Substitutions in a minibinder against a Tautonia AMOP domain-containing protein

The target was an AMOP domain-containing protein from Tautonia.

Target sequence: MLSSRMLVTTLALTALPGCAAAGPRRPLADRVVPCPCAVGDLALLPAEHPRIAIDRDPDRATERYHPGARVSYRLFDPDTDPVAGNQCAYDASGSLIPSGPAAGTPDRVSPRRSLLGHWLLDVRPFRRLGWMEYHRRGWAPVSEPCSPGSG

Starting binder sequence: QVSRETLIEMLRFLADDTGDEDFAAGTKAFKDKGDKTTLITAILKAAKKEGFSDAGTASVVNAVKAV

All structures and binding effects described here were predicted by computation, and none is an experimental finding.

The first step, A55Q in binder helix 4, left the design a stronger binder in the prediction. Alanine had only grazed target R112 and R113, whereas glutamine rested against R113. The longer side chain probably reached surface that a methyl group could not cover. The substitution was kept.

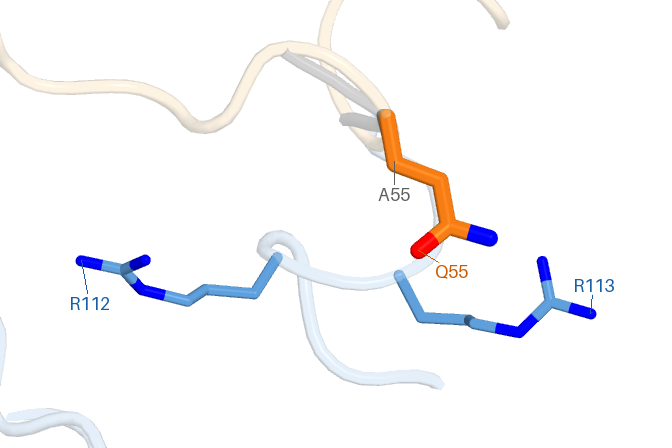
A55Q beside target R112 and R113, with the old side chain in gray, the new one in orange and target residues in blue. Each close-up shows one of several predicted models, with close polar atoms joined by dashes; the description keeps to bonds found in a majority of the models.

With F13Y, in binder helix 1, predicted affinity was compromised. Phenylalanine had lain against target W119 and R127. Tyrosine stayed on W119 but exchanged R127 for target Y65 and V123, suggesting that the added hydroxyl steered the ring into a less favorable position. The substitution was dropped.

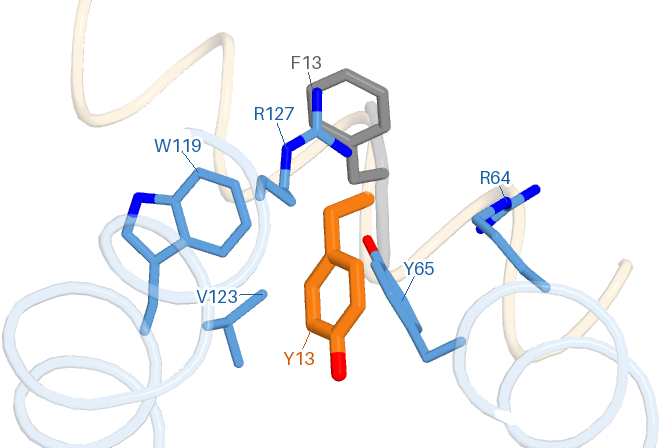
F13Y among target R64, Y65, W119, V123 and R127.

The binder bearing A63N, in helix 4, was predicted to engage the target far less tightly than the best design so far. Alanine had just brushed target L116. The variant could not be placed reliably, so no contacts explained the loss, though a larger, polar group may have fitted poorly beside that leucine. Alanine stayed.

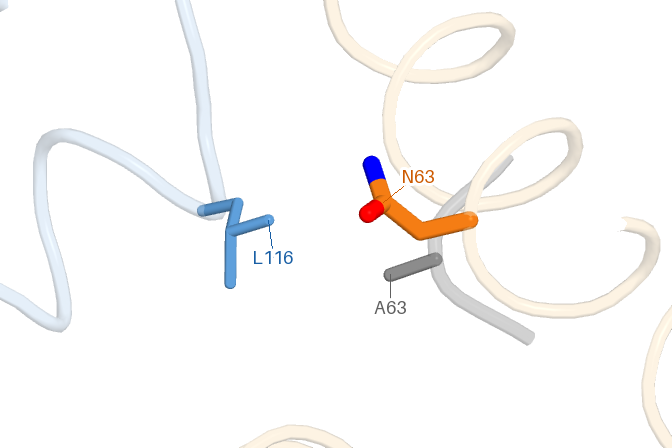
A63N near target L116.

Next, E9M in binder helix 1 sent predicted binding sharply downward. Glutamate had leaned on target W119, and the methionine variant yielded no trustworthy arrangement of the complex. Methionine can ordinarily sit well against an aromatic ring, so the missing negative charge near an arginine-rich surface was a plausible cause. E9 was retained.

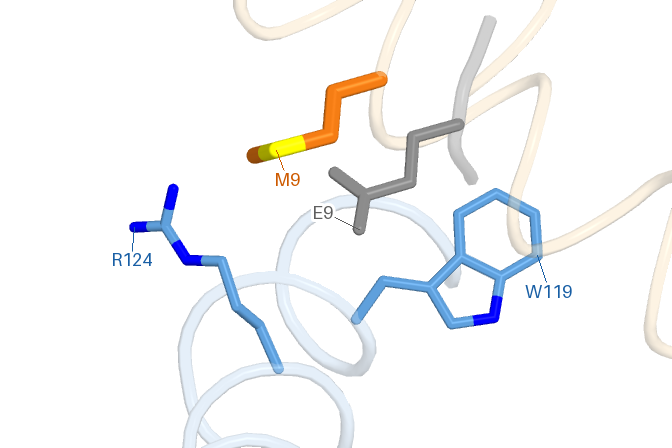
E9M with target W119 and R124.

D16S, further along the same helix, made modelled binding much weaker. The backbone hydrogen bond to target R60 survived, and serine added a hydrogen bond to target R64, so these contacts did not explain the decline. Aspartate had formed salt bridges with both arginines in the starting model, however, which hinted that its charge mattered. D16 remained.

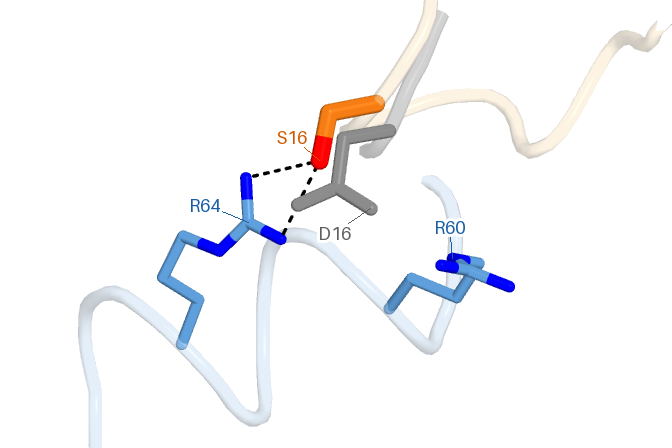
D16S beside target R60 and R64.

D17G, also in helix 1, left a binder predicted to be weaker. Aspartate had touched target A61 and formed a salt bridge with R64, while glycine merely skimmed target P58, R60 and A61. Losing the charge pair probably hurt, and glycine also tends to loosen a helix. It was discarded.

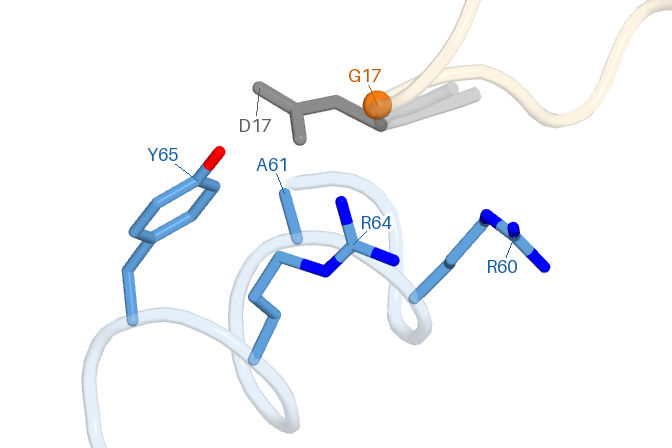
D17G with target R60, A61, R64 and Y65.

With D17Y, computed affinity was severely compromised, and the binder had no dependable placement. Like glycine, tyrosine removed the carboxylate that paired with target R64, and its bulky ring may also have crowded target A61. The aspartate stayed.

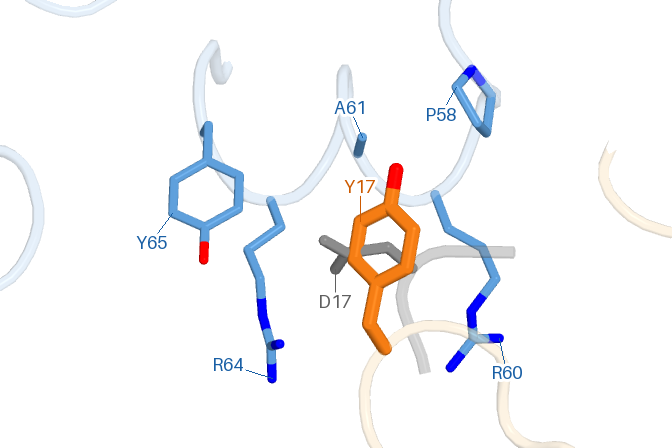
D17Y among target P58, R60, A61, R64 and Y65.

The binder carrying G56A, in helix 4, was expected to hold the target much less tightly than the best design so far. Glycine had made backbone-to-backbone hydrogen bonds with target R112 and L115. The variant's position was uncertain, but such a close approach of two backbones probably left no room for even a methyl group. Glycine was retained.

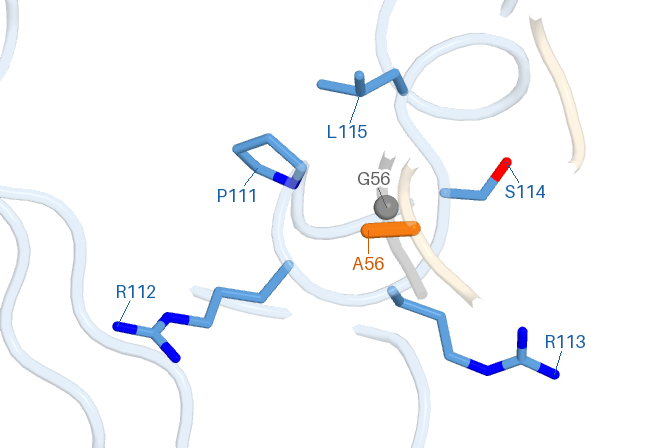
G56A beside target residues P111 through L115.

F13D, in binder helix 1, moved predicted binding sharply upward. Phenylalanine had offered target W119 and R127 only a ring to rest against. Aspartate still touched both, and added salt bridges to target R64 and R127 and a hydrogen bond to W119. Nearby, binder D17 gained a backbone hydrogen bond with target A61 and contact with Y65. A site flanked by arginines apparently suited a small acid better than either aromatic ring. The design with A55Q and F13D became the best so far.

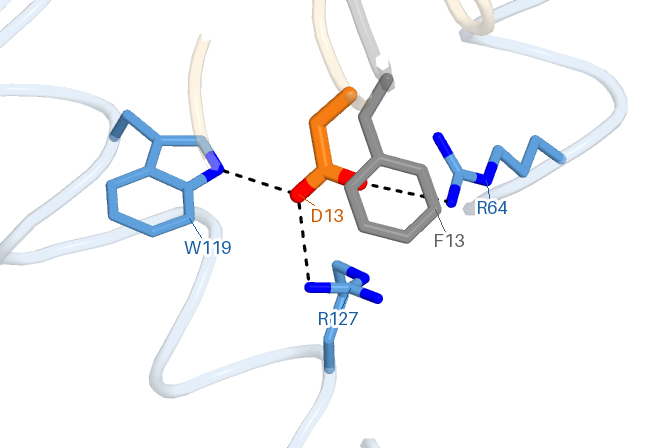
F13D with target R64, W119 and R127.

R12E, one position earlier, made predicted binding far weaker and was not kept. Neither residue touched the target steadily, yet the interface shifted. Binder M10 and F52 picked up target L115 and P111, respectively, while binder D17 lost its backbone bond to target A61, and binder S53 and Q55 no longer rested on target R112 and R113. The effect seemed indirect, and adding negative charge was evidently not enough by itself.

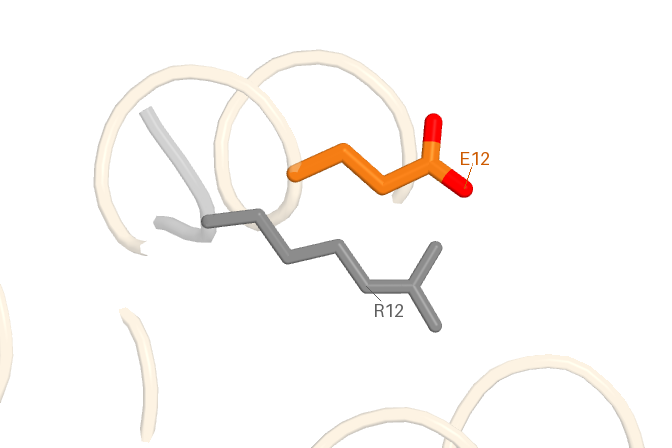
R12E, with no target residue close enough to be drawn.

I43F, in helix 3, left an about equally good binder in the prediction. Isoleucine had made no lasting contact, and phenylalanine only grazed target L115. Binder D17 lost its hydrogen bonds to target A61 and Y65 and its close fit against Y65, so those contacts were perhaps dispensable or offset. With no clear gain, I43 stayed.

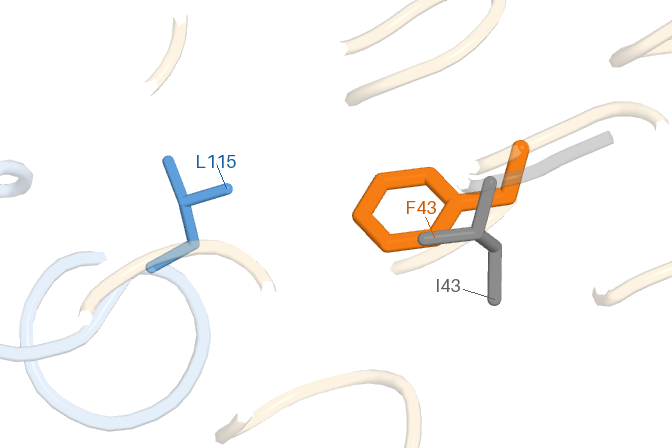
I43F near target L115.

For G56D, expected affinity was badly compromised. No reliable complex emerged to show what became of glycine's backbone bonds to target R112 and L115. Together with the alanine result, this suggested that space mattered more here than a charge complementary to the nearby arginines. G56 remained.

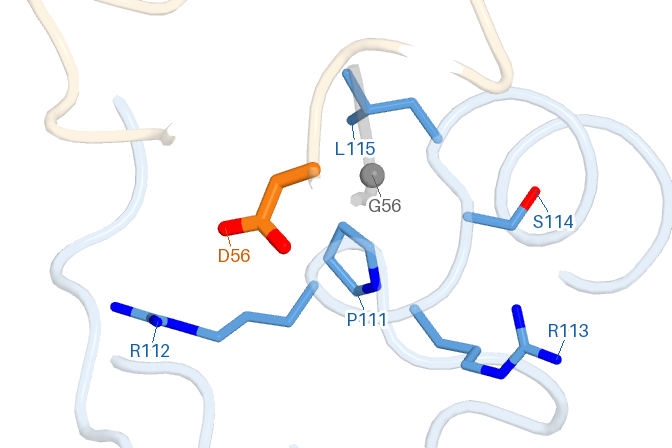
G56D laid onto the earlier design's pose, beside target P111 through L115.

The binder with S53N, in the loop before helix 4, was modelled as engaging the target far less tightly than the best design so far. Serine had both touched target R112 and hydrogen-bonded to its backbone. Asparagine kept the touch but lost the bond, probably because its longer amide could not reproduce the hydroxyl's geometry. Serine was kept.

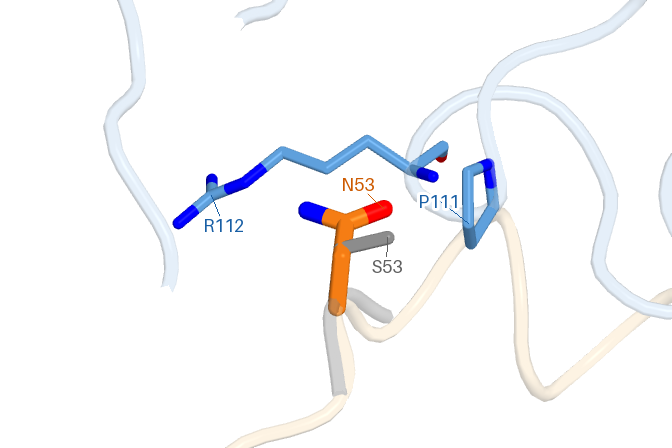
S53N with target P111 and R112.

Q55Y drove computed binding steeply downward. Glutamine had lain along target R113, whereas tyrosine settled on R112. Binder M10 gained contact with target L115, but binder D13 lost its salt bridge to target R64, and binder D17 lost its hold on target A61. The ring may have shifted the binder enough to disturb helix 1. Q55 stayed.

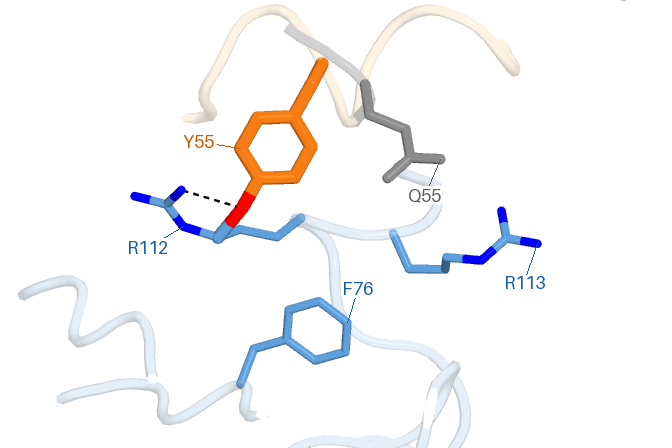
Q55Y with target F76, R112 and R113.

A63L made predicted binding much weaker. Alanine's light touch on target L116 disappeared, and leucine found no consistent partner. Since polar asparagine and nonpolar leucine both fared badly, size was a likelier problem than polarity, although the contacts did not establish it. Alanine was retained.

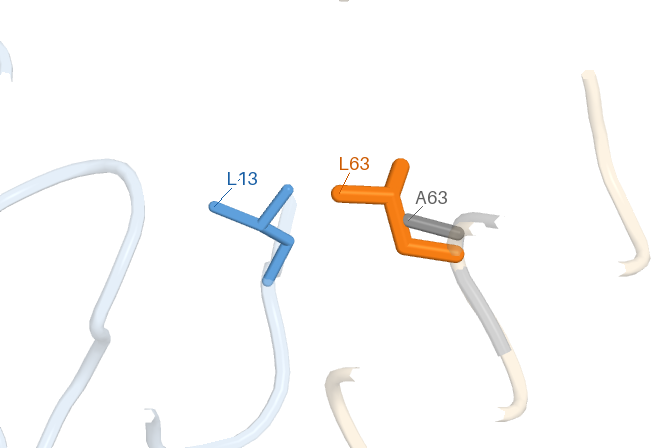
A63L with target L13, the old binder laid onto the new pose.

S59E, in helix 4, left a far weaker binder according to the model. Glutamate preserved serine's hydrogen bonds to target S114 and the backbone of L115 and L116, and also pressed against L116. However, binder G56 lost its backbone bonds to target R112 and L115, and binder Q55 traded its fit against target R113 for a bond to that residue's backbone. The longer side chain probably pushed the two backbones apart. S59 remained.

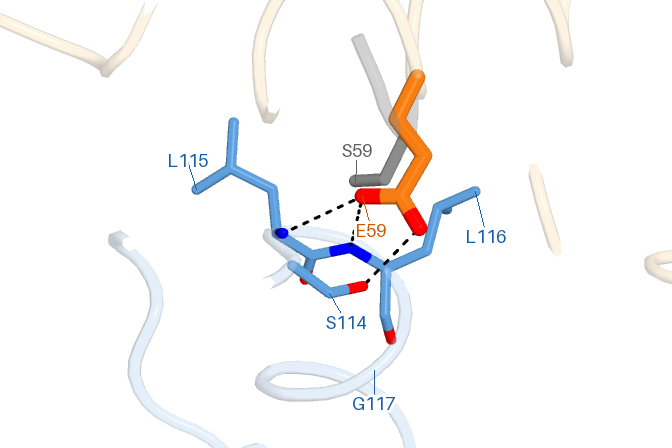
S59E beside target S114, L115, L116 and G117.

With E9Q, predicted affinity was reduced. In the best design so far, glutamate lay against target W119 and formed a salt bridge with R127. Glutamine kept only the tryptophan contact, and binder D13 also lost its salt bridge to target R64. Because glutamine is nearly the same shape but neutral, this pointed to charge, as E9M had. The substitution was dropped.

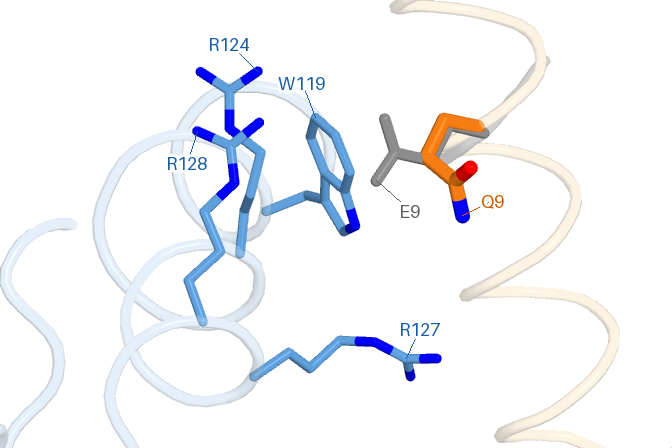
E9Q with target W119, R124, R127 and R128.

The best design overall carried A55Q and F13D, and was predicted to bind far more strongly than the starting design, with a confidently modelled interface.

Final binder sequence: QVSRETLIEMLRDLADDTGDEDFAAGTKAFKDKGDKTTLITAILKAAKKEGFSDQGTASVVNAVKAV

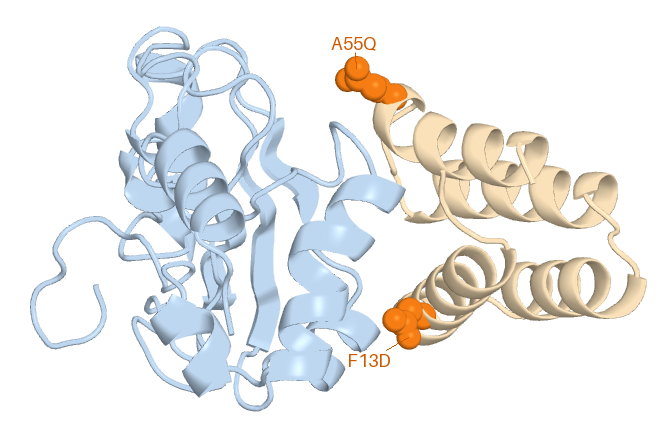
The final complex, with the target in pale blue, the binder in pale orange and the side chains from A55Q and F13D as orange spheres.

The predictions favored acidic side chains along binder helix 1 where they faced target arginines: E9 at R127, D13 between R64 and R127, D16 near R60, and D17 at R64. Aspartate at position 13 brought the largest predicted gain, and every neutral replacement tried at 9, 16 or 17 fared worse. Placement mattered, since an acid at position 12, off the interface, was strongly disfavored. Binder T6 and M10 covered target W119, binder F52 and V60 met target L115, and binder V2 met target L116, although no substitution tested these positions.

Around target R112 to L116, the predictions favored a close fit from small binder residues: glycine at 56 for backbone hydrogen bonds, serines at 53 and 59 for short polar links, and alanine at 63. Position 55 did best with glutamine, which reached target R113. The changes to avoid were enlarging those small residues, placing tyrosine at 13, 17 or 55, and removing the acids that faced the target's arginines.